Editing a nanobody against thioredoxin

The starting design is a nanobody set against thioredoxin, a small redox protein. Every structure and binding effect here comes from computation, and none has been measured. Residues are numbered sequentially along each chain, not by an antibody scheme.

Target: MRIEILGTGCPKCKKLEENAVKAVEELEHVEVVKVEDMDKILSYGVMMTPALAIDGKVVSSGKVADVEEIEKLIERAKKWGRGRN

Starting nanobody: QVQLVESGGGLVQAGGSLTLSCVASGRTDSIYAMGWFRQAPGKEREFVAAIKWSDGTTNYADSVKGRFTISRDDAKNTVYLQMNSLKPEETAVYYCAALRLYKVGGRYENYYYWGQGTQVTVSS

Modelled complex:
């Protein structure tokens, strides 16, 4: 599972990253990466940062999702991922 | 410091077409991108389309690809949204948005500006 933090390094973007790291700290095979190139961020269809993508799908934008919300988003993504391959 | 004024909203029948316009004024020299969002009653505001100002690169929500076209007239600081084959579920207030970026202390600061919105109603 790949979690992408879409943002240009603003304070809100850093807070979202911190929350995501906490949400996944007890999970295995989950990586959290930053995407800071605004051209790439726009290619996701995101104009409002910070945003969160899970396995290439934008699941939150324009807000700083808290740890509990990110945990819920991860659980939803696991349901989709079960039938992917 | 950036003012956005939308126009072109109205009532249209399903399958019809409508063109929205948005004029930017004020501090427009550092606009990075302009775009359109929409908000239907009881729903969150959602992305529709964006255009990067420097090179005209466009991005669309999957739900509108092939039916909507974003374009610009950079001499007039104007962005357009051509909406074709409209569906009743696309009834919403459409908002123009502008993004400015400044680099401060090794990071970018994102400044967002919003228009007041224009109503689009698609009758079945």
């Amino acid at each position: 599972m790949r979690i992408e933090i879409l943002g240009t390094g603003c304070p809100k973007c850093k807070k979202l990253e911190e929350n995501a790291v906490k949400a996944v700290e007890e999970l295995e095979h989950v990586e959290v990466v930053k995407v800071e190139d605004m051209d790439k961020i726009l290619s996701y269809g995101v104009m409002m940062t910070p945003a969160l993508a899970i396995d290439g799908k934008v699941v939150s934008s324009g807000k700083v999702a808290d740890v509990e919300e990110i945990e819920k988003l991860i659980e939803r993504a696991k349901k989709w991922g079960r039938g992917r391959n | 410091q950036v003012q956005l004024v939308e126009s072109g909203g109205g009532l249209v029948q399903a399958g019809g077409s409508l063109t929205l316009s948005c004029v930017a004024s004020g501090r427009t020299d550092s606009i990075y991108a302009m775009g359109w969002f929409r908000q239907a009653p009881g729903k969150e505001r959602e992305f529709v389309a964006a255009i990067k100002w420097s090179d005209g690169t466009t991005n669309y929500a999957d739900s509108v690809k092939g039916r909507f076209t974003i374009s610009r007239d950079d001499a007039k600081n104007t962005v357009y949204l051509q909406m074709n084959s409209l569906k009743p579920e696309e009834t919403a207030v459409y908002y123009c948005a502008a993004l400015r970026l400044y680099k401060v202390g090794g990071r970018y600061e994102n400044y967002y500006y919003w228009g007041q919105g224009t109503q689009v109603t698609v009758s079945s």

The nanobody's CDR1 and CDR2 meet a target helix bearing Met38, Asp39, Leu42 and Ser43. Its framework and CDR3 cover the target loop from Gly45 to Thr49, and CDR3 also reaches the target's Thr8 and Gly9. All edits are to the nanobody, and this design is our first running best.

1. Gly35 in CDR1 grazes the target's Met47, while Arg107 in CDR3 lies against the target's Gly9, near the like charge of its Lys14. Should we expect Gly35Ser with Arg107Phe to boost binding? No, expect a decline. The mutant has no reliably modelled position on the target, so we cannot apportion blame, and we keep neither edit.

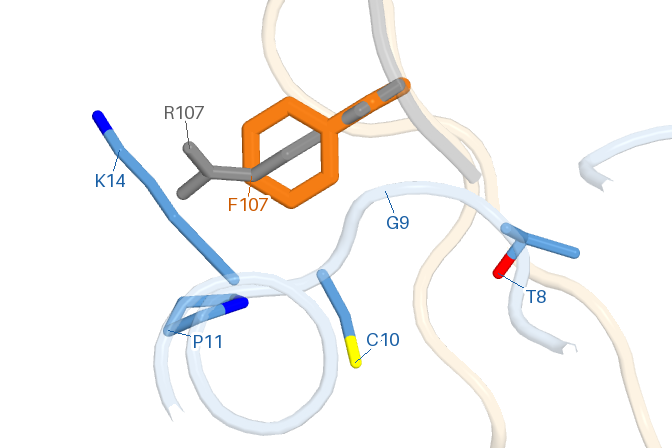
Arg107Phe, old side chain gray and new one orange, with target residues including Gly9 and Lys14 in blue. In every panel, a dashed line is a polar contact in that particular model; some don't hold up in repeat predictions, and the text doesn't count them.

2. Take Gly35 alone, again at the edge of the target's Met47. What is the likely effect of Gly35Pro? Likely a loss in predicted binding, so glycine stays. No dependable pose emerges. Proline adds bulk and constrains the backbone, and this site may tolerate neither.

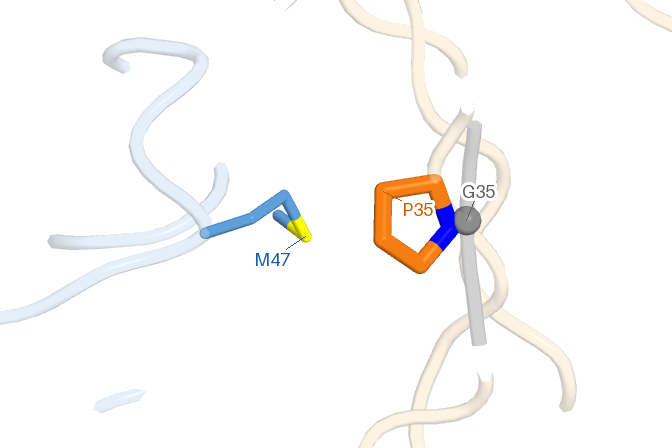
Gly35Pro beside the target's Met47.

3. Ala33 rests on the target's Leu42, and Tyr108 contacts its Thr8, with a backbone hydrogen bond. Tyr112 covers the target's Met47 and Met48 and hydrogen-bonds to Met47 and Thr49. Would swapping the running best for the Ala33Val, Tyr108Pro, Tyr112Ile mutant improve our hit? No, a setback is predicted, and we decline it. Its placement is uncertain. Isoleucine cannot make tyrosine's side-chain hydrogen bonds, but any of the edits could be responsible.

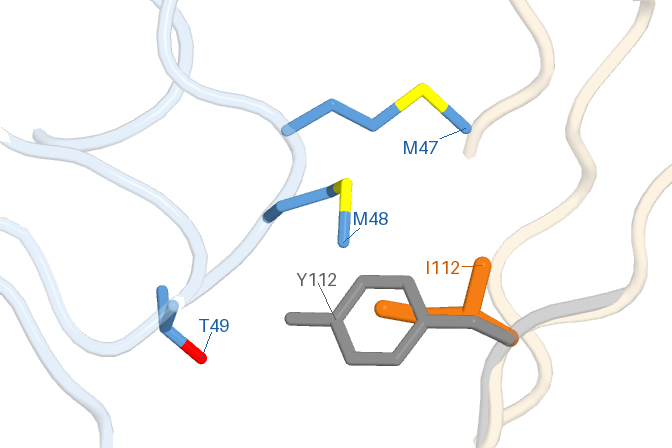
Tyr112Ile, laid onto the earlier design's pose, with the target's Met47, Met48 and Thr49.

4. Ala50 in CDR2 only brushes the target's Leu42 and Met47, and Asn110 in CDR3 hydrogen-bonds to its Thr49. Would Ala50Phe with Asn110Glu be expected to raise or lower binding? Raise it, most likely, and this becomes the running best. Phe50 spreads over the target's Leu42, Gly45, Val46 and Met47. Glu110 bonds to both Thr8 and Thr49 and reaches Met38, while the nanobody's Arg107 gains a salt bridge to the target's Glu36. Filling a greasy hollow and extending a polar anchor plausibly outweigh contacts lost by the nanobody's Tyr32, Ala33 and Phe47, though the credit is shared.

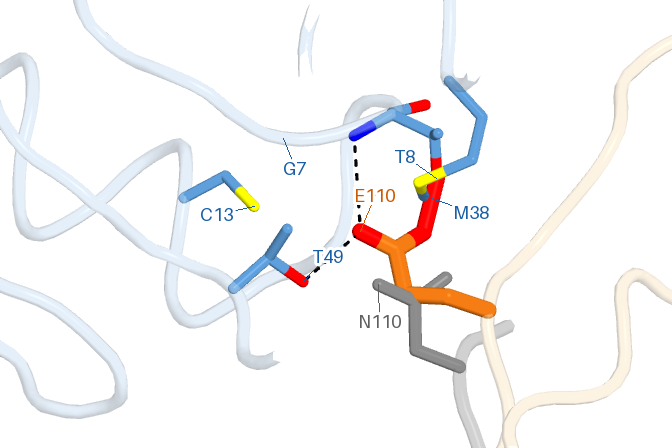
Asn110Glu among target residues including Thr8, Met38 and Thr49.

5. Leu99 in CDR3 leans on the target's Met38. Is predicted binding preserved, improved or reduced following Leu99His? Sharply reduced, so leucine stays. The mutant finds no convincing pose. A polar ring is probably a poor substitute for leucine beside methionine.

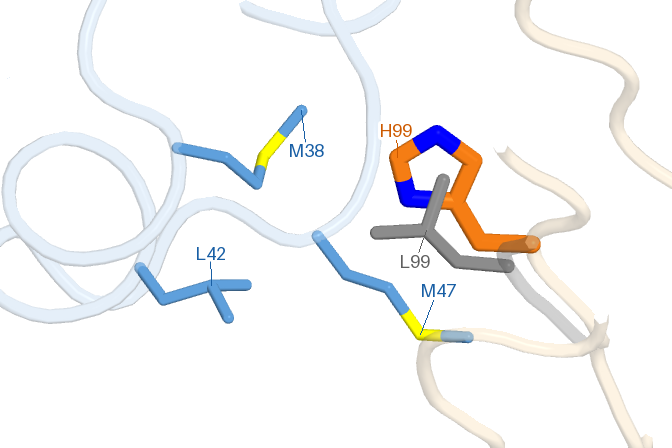
Leu99His with the target's Met38, Leu42 and Met47.

6. Glu109 makes only glancing contact with the target's Thr8. Should we expect Glu109Asn to boost binding? No, expect essentially no change, and the running best stands. Asn109 skims the target's Thr8 and Cys10, suggesting a position too peripheral for its charge to matter much.

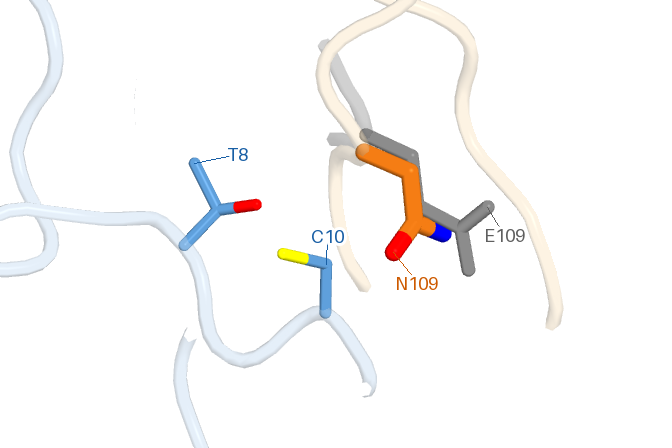
Glu109Asn near the target's Thr8 and Cys10.

7. Asn59 in CDR2 now sits against the target's Gly45. What is the likely effect of Asn59His? Likely a gain in predicted binding, and we carry it forward. His59 keeps that contact, adds the target's Ser43 and hydrogen-bonds to the backbone of its Leu42. The larger polar ring seems to suit this end of the helix, even though Arg107 loses its salt bridge.

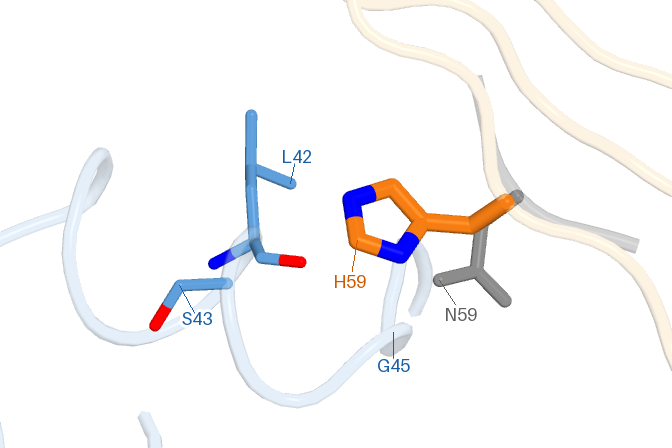
Asn59His with the target's Leu42, Ser43 and Gly45.

8. Gly35 and Ala98 lie at the fringe of the target's Met47, and Phe50 covers the patch from its Leu42 to Met47. Would the Gly35Asn, Phe50Trp, Ala98Val mutant improve our hit? No, a large setback is predicted, and we drop all three edits. No pose can be trusted. Each edit adds bulk near the same methionine, so crowding is plausible, without a clear culprit.

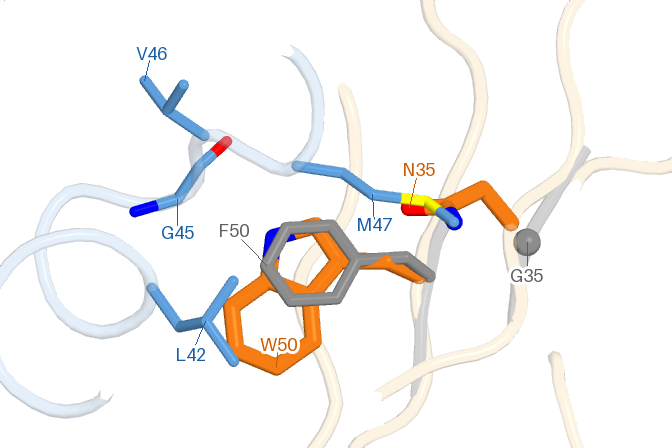
Phe50Trp and Gly35Asn, laid onto the earlier design's pose, with the target's Leu42, Gly45, Val46 and Met47.

9. Ala97 lightly touches the target's Met47, as Tyr108 now does its Thr8. Would Ala97Tyr with Tyr108Glu be predicted to raise or lower binding? Lower it greatly, most likely, so neither is kept. Tyr97 presses on Met47, and Glu108 makes a backbone hydrogen bond to Thr8. However, Phe50 loses the target's Val46, and Lys52 and His59 lose contacts with its Leu42. The new ring may wedge CDR2 away, so that a local gain costs more elsewhere.

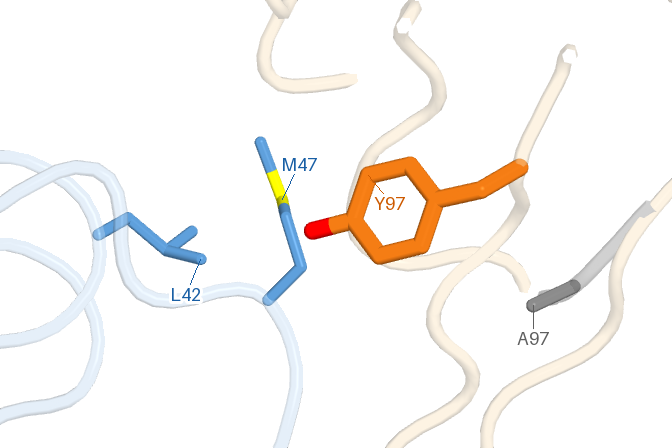
Ala97Tyr with the target's Leu42 and Met47.

10. Phe50 covers the target's Leu42, Gly45, Val46 and Met47, and Leu99 meets its Met38. Is modelled binding preserved, improved or reduced following Phe50Tyr with Leu99Pro? Much reduced, and the running best stands. The mutant cannot be placed with confidence. A buried hydroxyl or a proline-constrained CDR3 could each explain it.

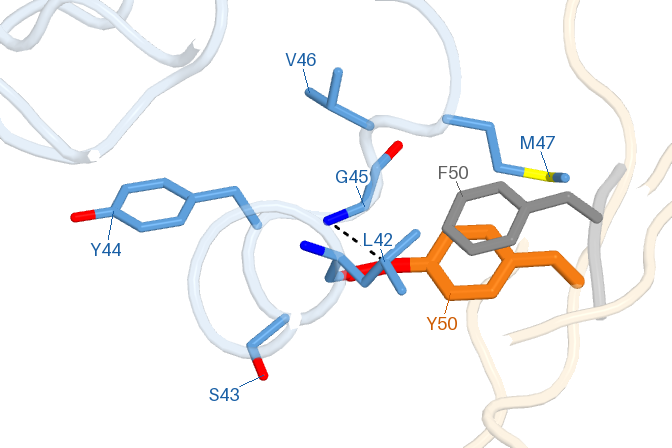
Phe50Tyr with the target's stretch from Leu42 to Met47.

11. His59 bonds to the backbone of the target's Leu42 and contacts its Ser43 and Gly45. Should we expect His59Thr to boost binding? No, expect a steep decline, so histidine stays. Thr59 retains only Gly45. It is polar, but probably too short and branched to reach the helix.

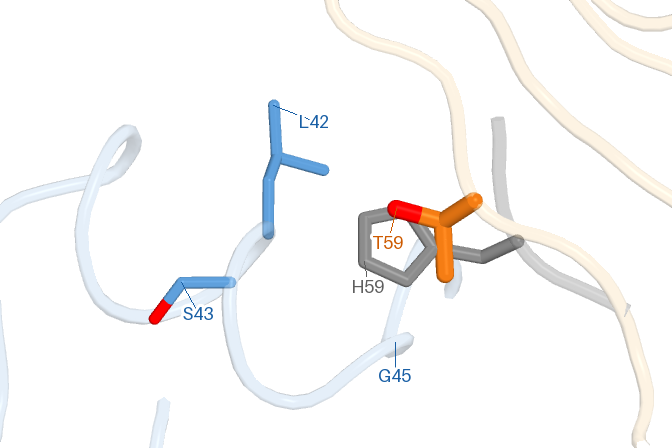
His59Thr with the target's Leu42, Ser43 and Gly45.

12. Phe50 fills the patch between the target's Leu42 and Met47, while Glu110 engages its Thr8, Met38 and Thr49. What is the likely effect of reverting both, with Phe50Ala and Glu110Asn? Likely a loss in computed binding, so we keep the pair. Ala50 hardly reaches the target. Asn110 still bonds to both threonines but gives up the Thr8 backbone bond and the close packing. The larger side chains appear useful with His59 present too, though we have not separated them.

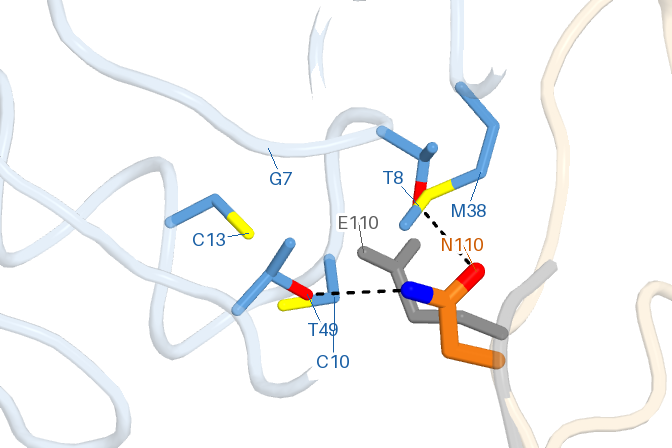
Glu110Asn among target residues including Thr8, Met38 and Thr49.

13. Gly35 still just grazes the target's Met47. Would the mutant with Gly35Ser alone improve our hit? No, a large setback is predicted, and glycine remains. Ser35 meets Met47 more closely, but Phe37 loses the target's Met48, and Phe50 loses its Gly45 and Val46. Even a small side chain seems to displace this loop, which fits every mutant so far at position 35.

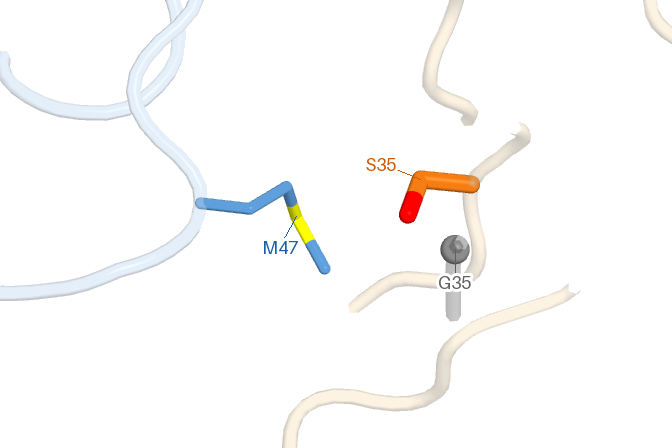
Gly35Ser beside the target's Met47.

14. Tyr32 in CDR1 lies on the target's Met38 and Leu42 and hydrogen-bonds to its Asp39. Would Tyr32Arg be expected to raise or lower binding? Raise it, most likely, giving a new running best. Arg32 only skims those residues, but Ala33 settles onto the target's Leu42 and Met47, and Lys52 bonds to its Asp39 backbone. Removing the ring may let the neighbours sit closer. Positive charge near Asp39 might also help, although Arg32 shows no salt bridge.

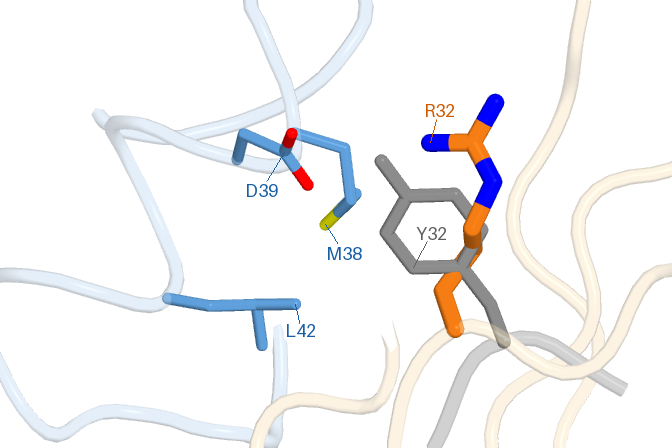
Tyr32Arg with the target's Met38, Asp39 and Leu42.

15. Glu110 hydrogen-bonds to the target's Thr8 and Thr49 and nestles against its Thr8 and Met38. Is predicted binding preserved, improved or reduced following Glu110Leu? Reduced, so glutamate stays. Leu110 keeps the packing and loses the hydrogen bonds, which suggests that the polar tip itself matters.

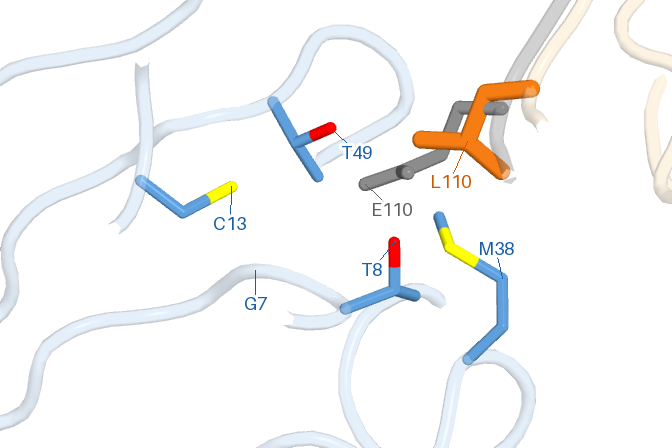
Glu110Leu among target residues including Thr8, Met38 and Thr49.

16. In CDR3, Ala98 brushes the target's Met47, Tyr108 brushes its Thr8, and Tyr111 has no lasting target contact. Should we expect Ala98Tyr, Tyr108Asp and Tyr111Glu together to boost binding? Yes, a boost is likely, and all three go forward. The new residues remain just as detached, and only Ala97 moves closer to the target's Met47. The contacts do not explain the gain well; a change in the loop's shape or charge is one possibility.

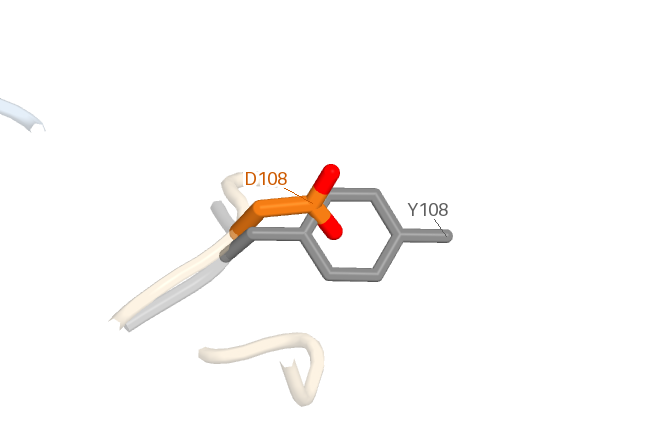
Tyr108Asp, with no target residue close enough to be drawn.

17. Phe50 covers the target's Leu42-to-Met47 patch, Lys52 engages its Asp39 and Leu42, and Tyr112 bonds to its Met47 and Thr49 while resting on Met48. What is the likely effect of Phe50Thr, Lys52Asn and Tyr112Ser? Likely a large loss in predicted binding, so none is kept. Thr50 no longer reaches Gly45 or Val46, and Ser112 lets go of Thr49. Asn52 still bonds to Asp39, but the nanobody's Ser54 stops doing so, and its Asp55 comes near that like charge. Lost coverage and repulsion probably both contribute.

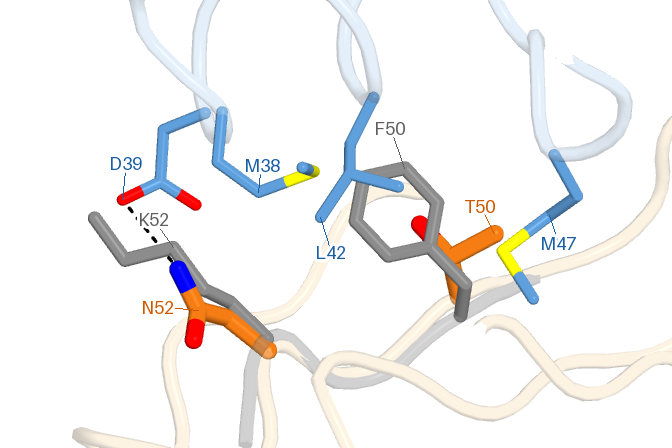
Phe50Thr and Lys52Asn, with the old binder laid onto the new pose, beside the target's Met38, Asp39, Leu42 and Met47.

The best design overall is mutant 16, which carries Tyr32Arg, Ala50Phe, Asn59His, Ala98Tyr, Tyr108Asp, Asn110Glu and Tyr111Glu. It is predicted to bind far better than the start, with a confidently modelled interface.

Final nanobody: QVQLVESGGGLVQAGGSLTLSCVASGRTDSIRAMGWFRQAPGKEREFVAFIKWSDGTTHYADSVKGRFTISRDDAKNTVYLQMNSLKPEETAVYYCAYLRLYKVGGRDEEEYYWGQGTQVTVSS

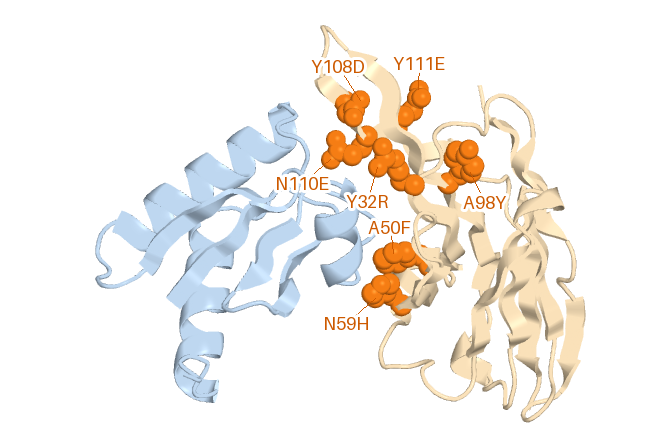
The whole final complex, target pale blue and nanobody pale orange, with side chains that differ from the start as orange spheres.

What does this target want from a binder? The predictions favor nonpolar cover for its Met38, Leu42, Met47 and Met48, supplied by the nanobody's Phe50, Phe37, Ala33, Leu101 and Trp114, with leucine retained at 99. Around that core they favor polar side chains with reach: Glu110 for the target's Thr8 and Thr49, Tyr112 for its Met47 backbone and Thr49, and His59 by its Ser43 and Gly45. Lys52 and Ser54 hydrogen-bond to the target's Asp39, and arginine is preferred to tyrosine at nearby position 32.

The predictions argue against replacing Gly35, putting histidine at 99 or threonine at 59, and making 110 nonpolar. With less certainty, since these edits came in groups, they also disfavor a bulky residue at 97, prolines in CDR3, and replacing Phe50 or Tyr112.